The binder covers a mostly nonpolar patch on the medium/long-chain acyl-CoA thioesterase YigI, formed by the target's N-terminal helix, a nearby strand, and the end of another helix with the loop that follows it.

Target sequence: MTGDPALDLARKVLDSQPFSRLVGARVTAFGDGEAVLELDVRPELLQQNGFLHGGVLSYAADNAITFAAGTALGPAVLTAGFSIQYVRPAVGRSLIARAAVVHAGRRQAVVRCDLLTTGGDRETDVEGVAGVGDGMGVGDEPGGADEPGRTGRRETLCAVAQGTVLAAEPPRDPAP

Starting design, a 64-residue helical minibinder: HRYSDEEQFEAAKKYPIIEWELYHLAKKSGLADKYNINNDEDMKKLIEILYDPFNDFVARELDQ

Folding the sequences together gives this model.
Amino acid sequence: MTGDPALDLARKVLDSQPFSRLVGARVTAFGDGEAVLELDVRPELLQQNGFLHGGVLSYAADNAITFAAGTALGPAVLTAGFSIQYVRPAVGRSLIARAAVVHAGRRQAVVRCDLLTTGGDRETDVEGVAGVGDGMGVGDEPGGADEPGRTGRRETLCAVAQGTVLAAEPPRDPAP
Amino acid sequence: HRYSDEEQFEAAKKYPIIEWELYHLAKKSGLADKYNINNDEDMKKLIEILYDPFNDFVARELDQ
């Protein structure tokens, strides 16, 4: 089995984080300026209305951004900050945080992260369907079989984030 | 503060973030194609070659 060393290392690092184990996050892609974290939705991760808690979304964005920057800067990094915009209630069976480096310099990286839910029922989807699934005014698929990818694994964007990550190396190398 | 090659190898085997730094340094130095981080003998060679920058990271991680 020829594993990708970078992905294997990212998985091990994530698994070494007690909080990530508590949340149940896993790395599903890592390399070339990208990192994807996934987690399964559990009752303990929900807010009072049954949606995935915004703090879990923020955790996933923060960690995915840091890992994506790590593909360019290595593990000695500090996230300087990130912003997150919650655009839909997070409803589904799992959360995907898909981060990509937008720009990488010598000692900093700017990273975008999309957060998506998957595995939700059509009737629990909040895209304007209030018990009406007839296709009138809801923007549903055409209803034909011309899109063979419909297997109930639709991804729905629930948040967008962007952050800056800095190399955390000490200033002990004044003139290499 | 200064760790032996053997102590650094043990640290990399124990702590994935330390192993990741070694791999990162190997990639930056053009050594990742020649030495497989998943092979213990190759890891030992990487530690020997990359001693100074790797020891700085290992010391930072373990002295905390």

Every structure and outcome here is a computed view of the interface, and none comes from the bench. Each round makes swaps in the current lead, the best binder so far.

Round 1 swaps I to M at position 17 and E to L at position 21, both in helix 2, where the originals rest on target P75. On the matter of this pair, predicted binding suffers badly. No reliable bound arrangement emerges. The fit around that proline may be sensitive to shape, but neither swap can be blamed individually.

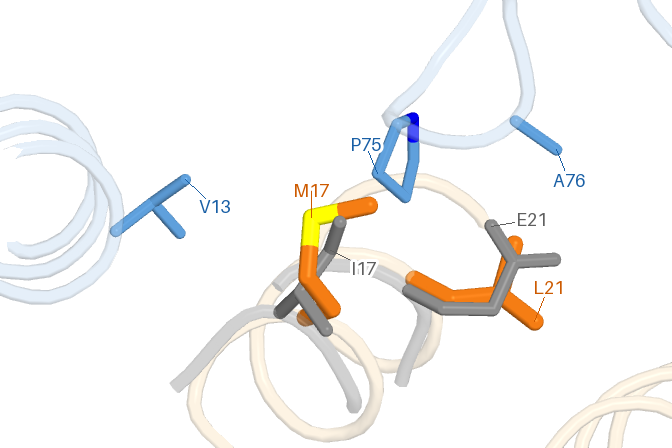
I to M at position 17 and E to L at position 21, old side chains gray and new ones orange, with target V13, P75 and A76 in blue. Here and below, any dashes link polar atoms that lie close in one sampled model; the text counts only contacts that most of the models share.

Round 2 swaps H to G at position 24 and N to T at position 38. The helix 2 histidine contacts target L73 and G74 and hydrogen-bonds to the L73 backbone, while the loop asparagine grazes target P5. With both swaps present, the binder's hold is expected to loosen sharply. Its placement becomes uncertain, possibly because glycine removes a contacting side chain and destabilizes helices, though the threonine may contribute.

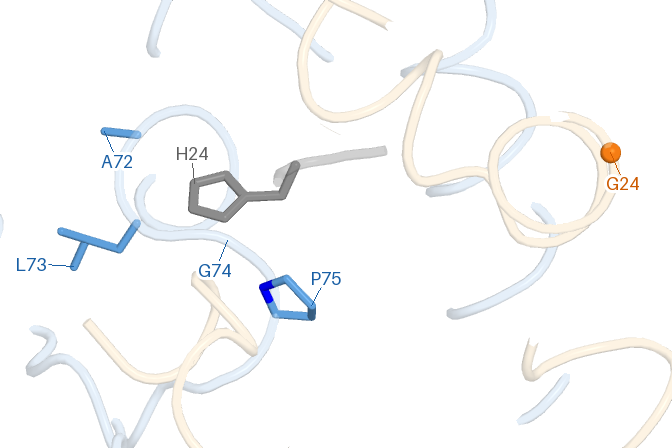
H to G at position 24, overlaid on the earlier pose, near target L73 and G74.

Round 3 swaps E to K at position 21 and F to I at position 57, in helix 3. The originals touch target P75 and A76, respectively. Modeling suggests that the binder loses much of its affinity. No convincing complex forms, and either the charge reversal or the missing aromatic ring could be responsible.

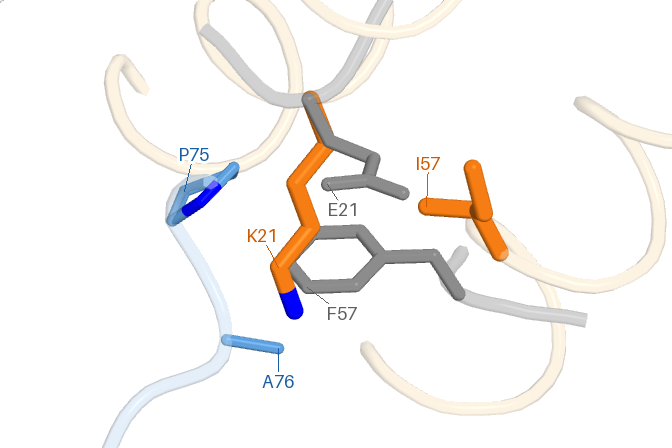
E to K at position 21 and F to I at position 57, with target P75 and A76.

Round 4 swaps W to Y at position 20, where the helix 2 tryptophan sits against target V13, F30, F67, G70, G74 and P75. The swap is worth a look, because it improves predicted binding, making this the current lead. Tyrosine gives up target V13 and F67, picks up L9, and hydrogen-bonds to the G70 backbone. Its hydroxyl probably anchors a ring that still suits the nonpolar surroundings.

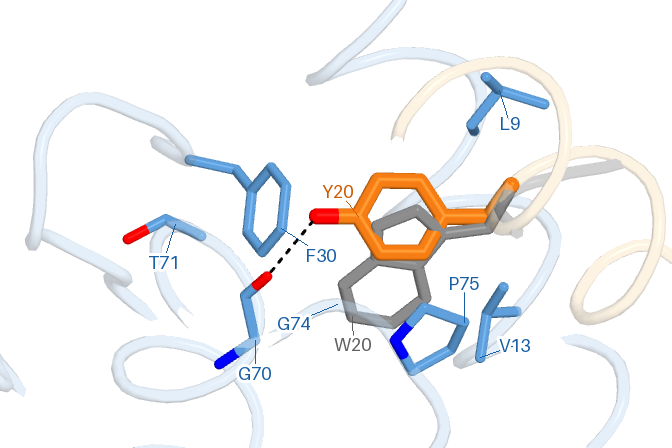
W to Y at position 20, among target L9, F30, G70 and P75.

Round 5 swaps N to Q at position 38, which only brushes target P5. Predicted binding after this swap deteriorates severely. The binder finds no dependable placement, although the side chain is just one methylene longer. So faint a contact doesn't explain the loss.

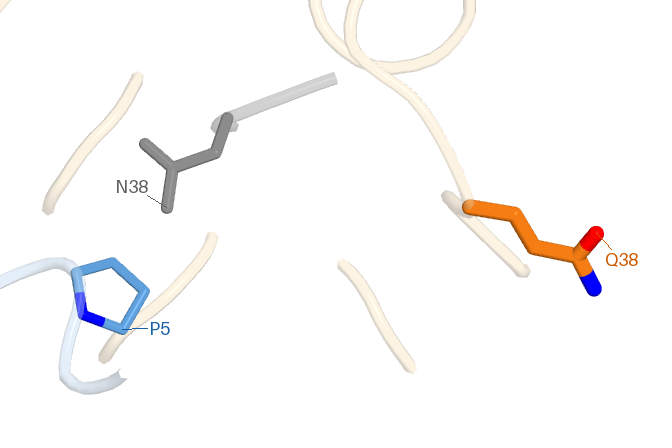
N to Q at position 38, overlaid on the earlier pose, near target P5.

Round 6 swaps H to F at position 24, K to L at position 28, P to N at position 53 and D to Y at position 56. The histidine touches target L73 and G74, and the lysine has no lasting contact. In helix 3, the proline grazes target R172 and the aspartate forms a salt bridge with it. As for this combination, computed binding suffers greatly. The complex is poorly defined. Losing the salt bridge might matter, but four simultaneous swaps obscure the cause.

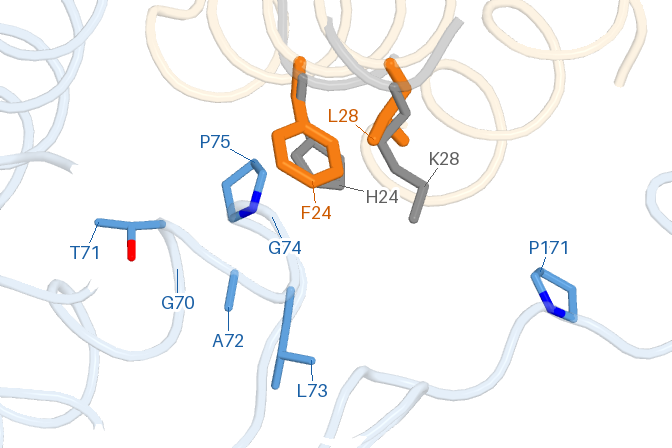
H to F at position 24 and K to L at position 28, with target L73, G74 and P171.

Round 7 swaps P to A at position 16, E to L at position 19, S to Q at position 29 and P to I at position 53. Binder P16 lies against target K12, V13 and S16, while binder E19 touches target L9 and salt-bridges to K12. The other two contact little or nothing. With these in place, the modeled grip loosens drastically. No clear pose survives, perhaps because the charge pair and the fit against the target's first helix are disrupted.

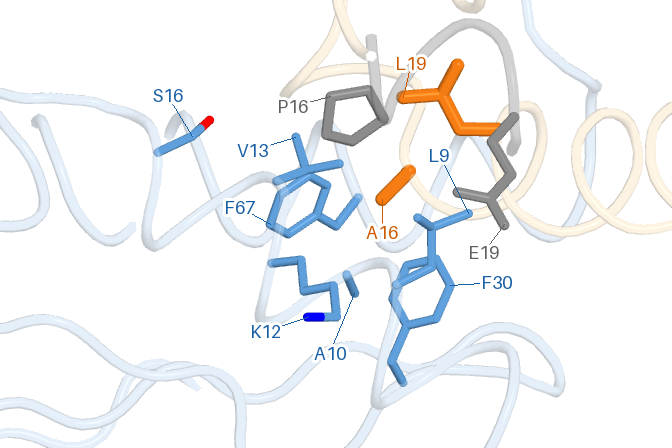
P to A at position 16 and E to L at position 19, with target L9, K12, V13 and S16.

Round 8 swaps E to Y at position 19 and Y to T at position 23. The glutamate pairs with target K12, and the helix 2 tyrosine covers target P5, A6 and L9. Modeling points to a steep loss of affinity. The binder cannot be placed with confidence, plausibly because tyrosine lacks the negative charge, threonine lacks the ring's reach, or both.

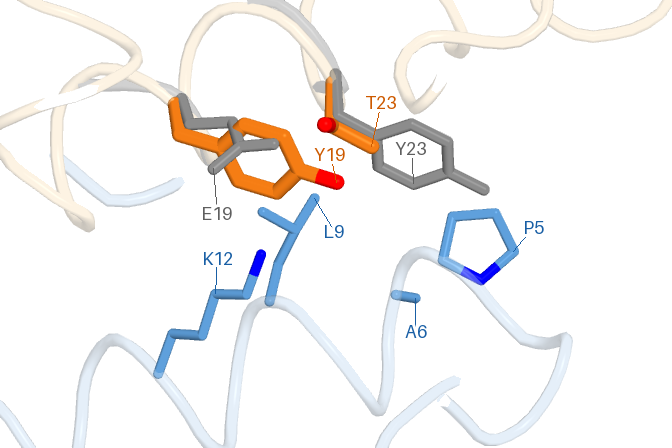
E to Y at position 19 and Y to T at position 23, overlaid on the earlier pose, with target P5, A6, L9 and K12.

Round 9 swaps Y to V at position 20 and F to Y at position 57. The old tyrosine bonds to target G70 amid nonpolar contacts, and the phenylalanine rests on target P75 and A76. This pair deserves a look, because it strongly impairs predicted binding. No trustworthy pose results. Valine, with neither ring nor hydroxyl, is a likely culprit, though the added hydroxyl at position 57 could also hurt.

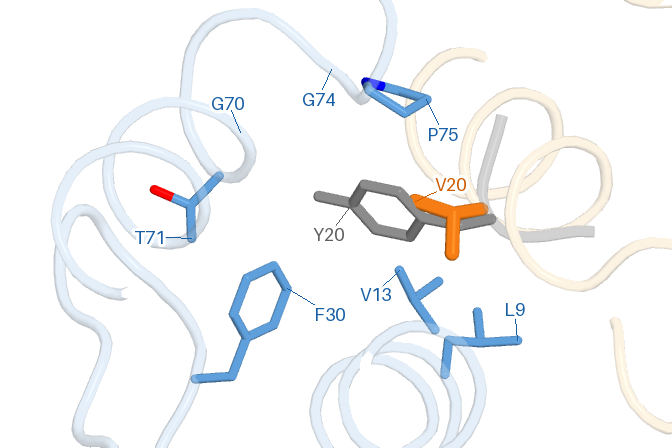
Y to V at position 20, among target L9, F30, G70 and P75.

Round 10 swaps L to M at position 50, a helix 3 site without consistent target contact. Computed binding afterward remains comparable, so the swap is dropped. Methionine also stays off the target, which probably explains the tie, although binder H24 gains a contact with target P75.

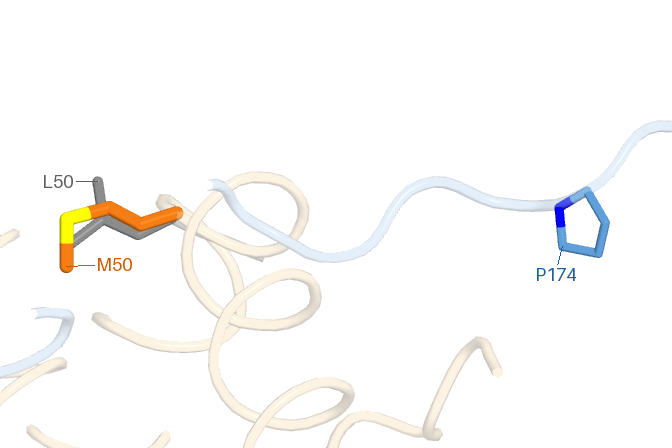
L to M at position 50, with target P174.

Round 11 swaps R to T at position 60, where the helix 3 arginine salt-bridges to target E169. On this swap, predicted binding is essentially unaffected, and the current lead stands. Threonine merely skims target P171, suggesting that the salt bridge contributes little.

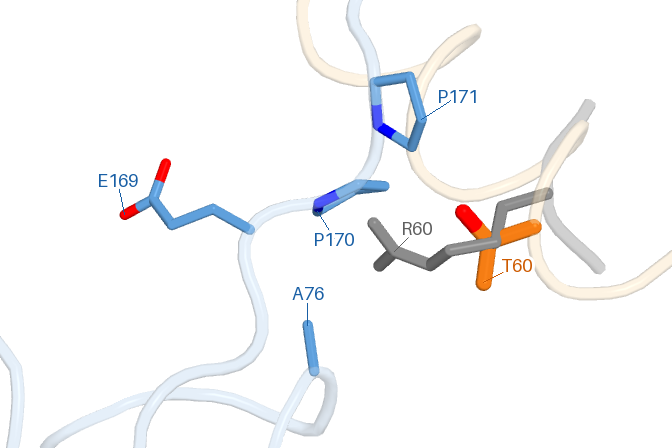
R to T at position 60, near target E169, P170 and P171.

Round 12 swaps D to K at position 5 and H to F at position 24. The helix 1 aspartate has no stable target contact, and the histidine meets target L73 and G74. Provided both swaps are present, the hold is predicted to tighten, and this becomes the current lead. Phenylalanine keeps those contacts and adds target A72, while lysine stays off the interface. Better nonpolar packing is the likelier cause, though it isn't isolated. The same phenylalanine appears in round 6, which hints that its companions cause that loss.

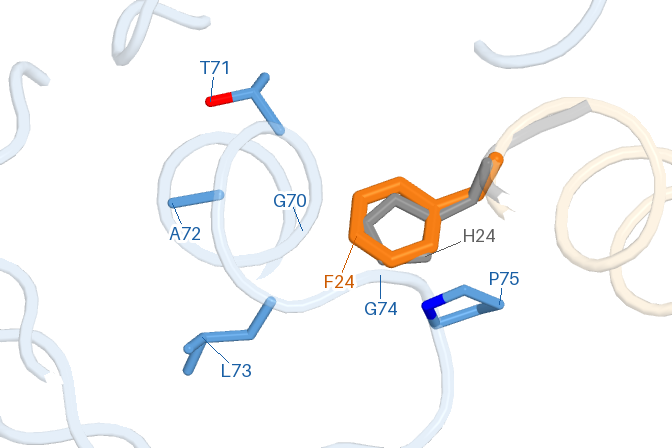
H to F at position 24, beside target A72, L73 and G74.

Round 13 swaps F to N at position 24 and F to M at position 57, whose rings together cover target A72 through A76. Modeling indicates a large drop in affinity. The binder shifts, with asparagine touching target P75 and methionine making no regular contact. Binder Y20 loses target G74 and its bond to G70, and gains at target V13 and K12 don't compensate. The rings may help keep that tyrosine seated.

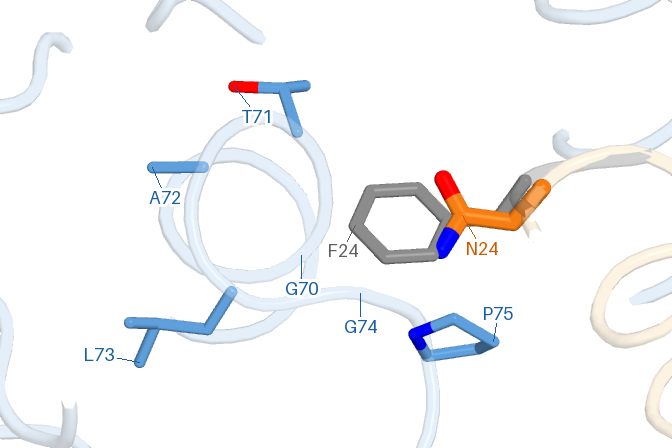
F to N at position 24, with target A72 through P75.

Round 14 swaps N to K at position 38, which now touches target M1. The swap merits attention, because it severely impairs modeled binding. The pose becomes unreliable, as it does with glutamine. Asparagine may support the binder's loop shape, but the contacts don't settle this.

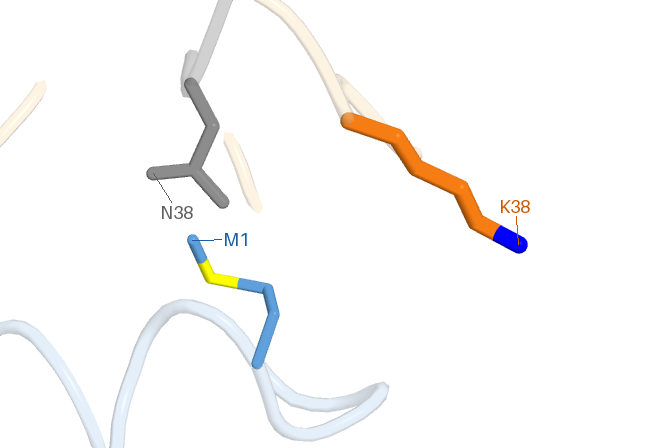
N to K at position 38, overlaid on the earlier pose, near target M1.

Round 15 swaps P to G at position 16, E to I at position 21, N to D at position 38 and F to Y at position 57. In order, the originals touch the target's first helix, P75, M1, and P75 with A76. Predicted binding after these swaps deteriorates sharply. No credible complex remains. Position 38 is a suspect given its history, but any of the four could contribute.

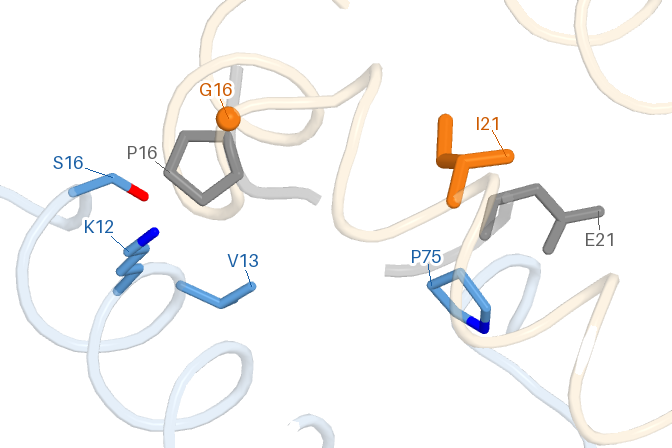
P to G at position 16 and E to I at position 21, overlaid on the earlier pose, with target K12, V13, S16 and P75.

Round 16 swaps K to S at position 14, E to M at position 21, A to S at position 59 and E to V at position 61. Only binder E21 steadily touches the target, at P75. For this set, predicted binding improves, and all four swaps enter the current lead. Methionine keeps the proline contact, while the others, in helices 1 and 3, gain none. A flexible nonpolar chain may suit proline better than a carboxylate does, but the credit can't be assigned. Leucine and isoleucine here accompany losses, each alongside other swaps.

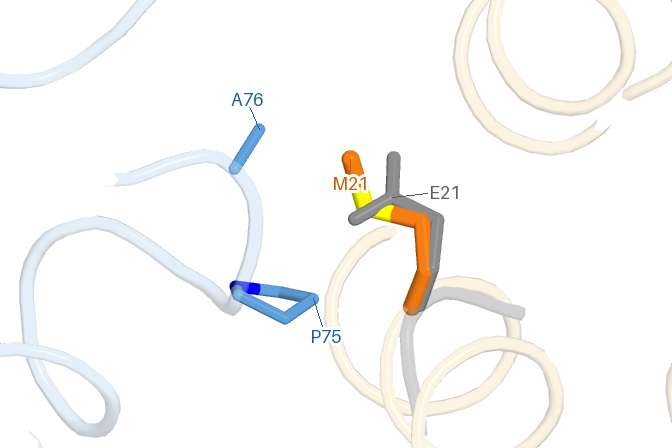
E to M at position 21, beside target P75 and A76.

Round 17 swaps I to V at position 37, a loop residue resting on target P5. Modeling suggests that the binder retains its affinity, and the current lead is unchanged. Valine only brushes target L9, so the proline contact seems dispensable.

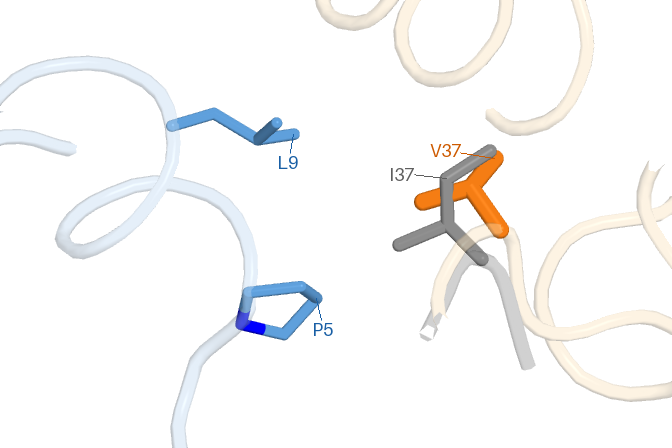
I to V at position 37, near target P5 and L9.

Round 18 swaps R to E at position 2, which has no persistent target contact, and I to L at position 37, against target P5. With both present, the hold is expected to stay about level, and neither is kept. Glutamate stays off the target, leucine grazes target L9, and binder R60 picks up target A76. Position 37 apparently tolerates similar aliphatic side chains.

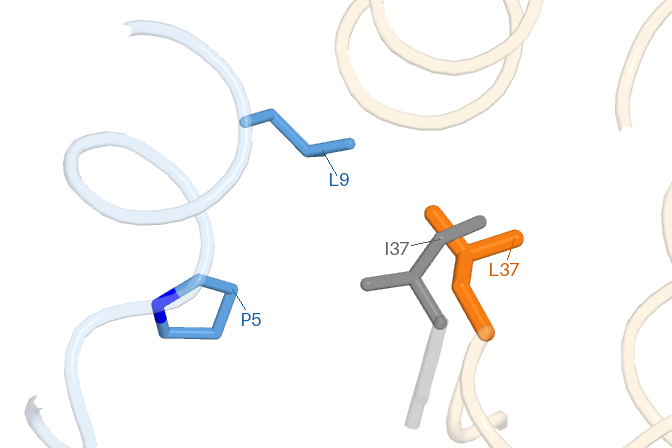
I to L at position 37, near target P5 and L9.

The best design overall comes from round 16. It carries K5, S14, Y20, M21, F24, S59 and V61, and is predicted to bind far better than the start, with a confidently modeled interface.

Final sequence: HRYSKEEQFEAAKSYPIIEYMLYFLAKKSGLADKYNINNDEDMKKLIEILYDPFNDFVSRVLDQ

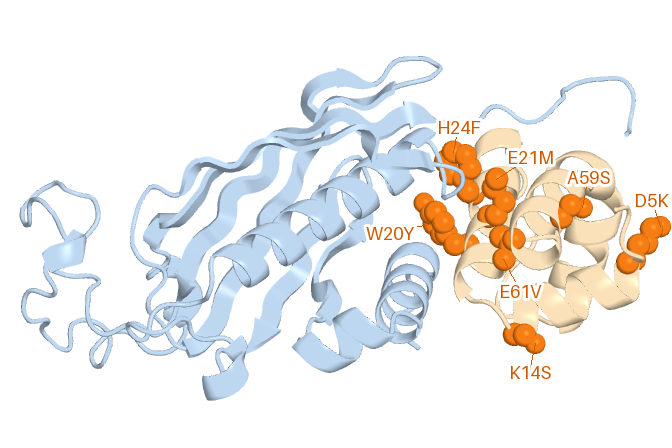
The final complex, with the target pale blue, the binder pale orange, and side chains that differ from the start as orange spheres.

For this target, the predictions favor an interface carried by binder helix 2. They prefer tyrosine at position 20, combining nonpolar packing with a hydrogen bond to the target's G70 backbone. Less certainly, they favor phenylalanine at position 24 over target A72 to G74, and methionine at position 21 against target P75.

They also support keeping binder P16, an acidic E19 and an aromatic Y23 along the target's first helix, and binder I17 and F57 by target P75, although these are only tested in combined swaps. Positions 37, 50 and 60 look more forgiving. The changes they discourage are replacing asparagine at position 38, even with glutamine, and trading the interface's aromatic rings for small side chains.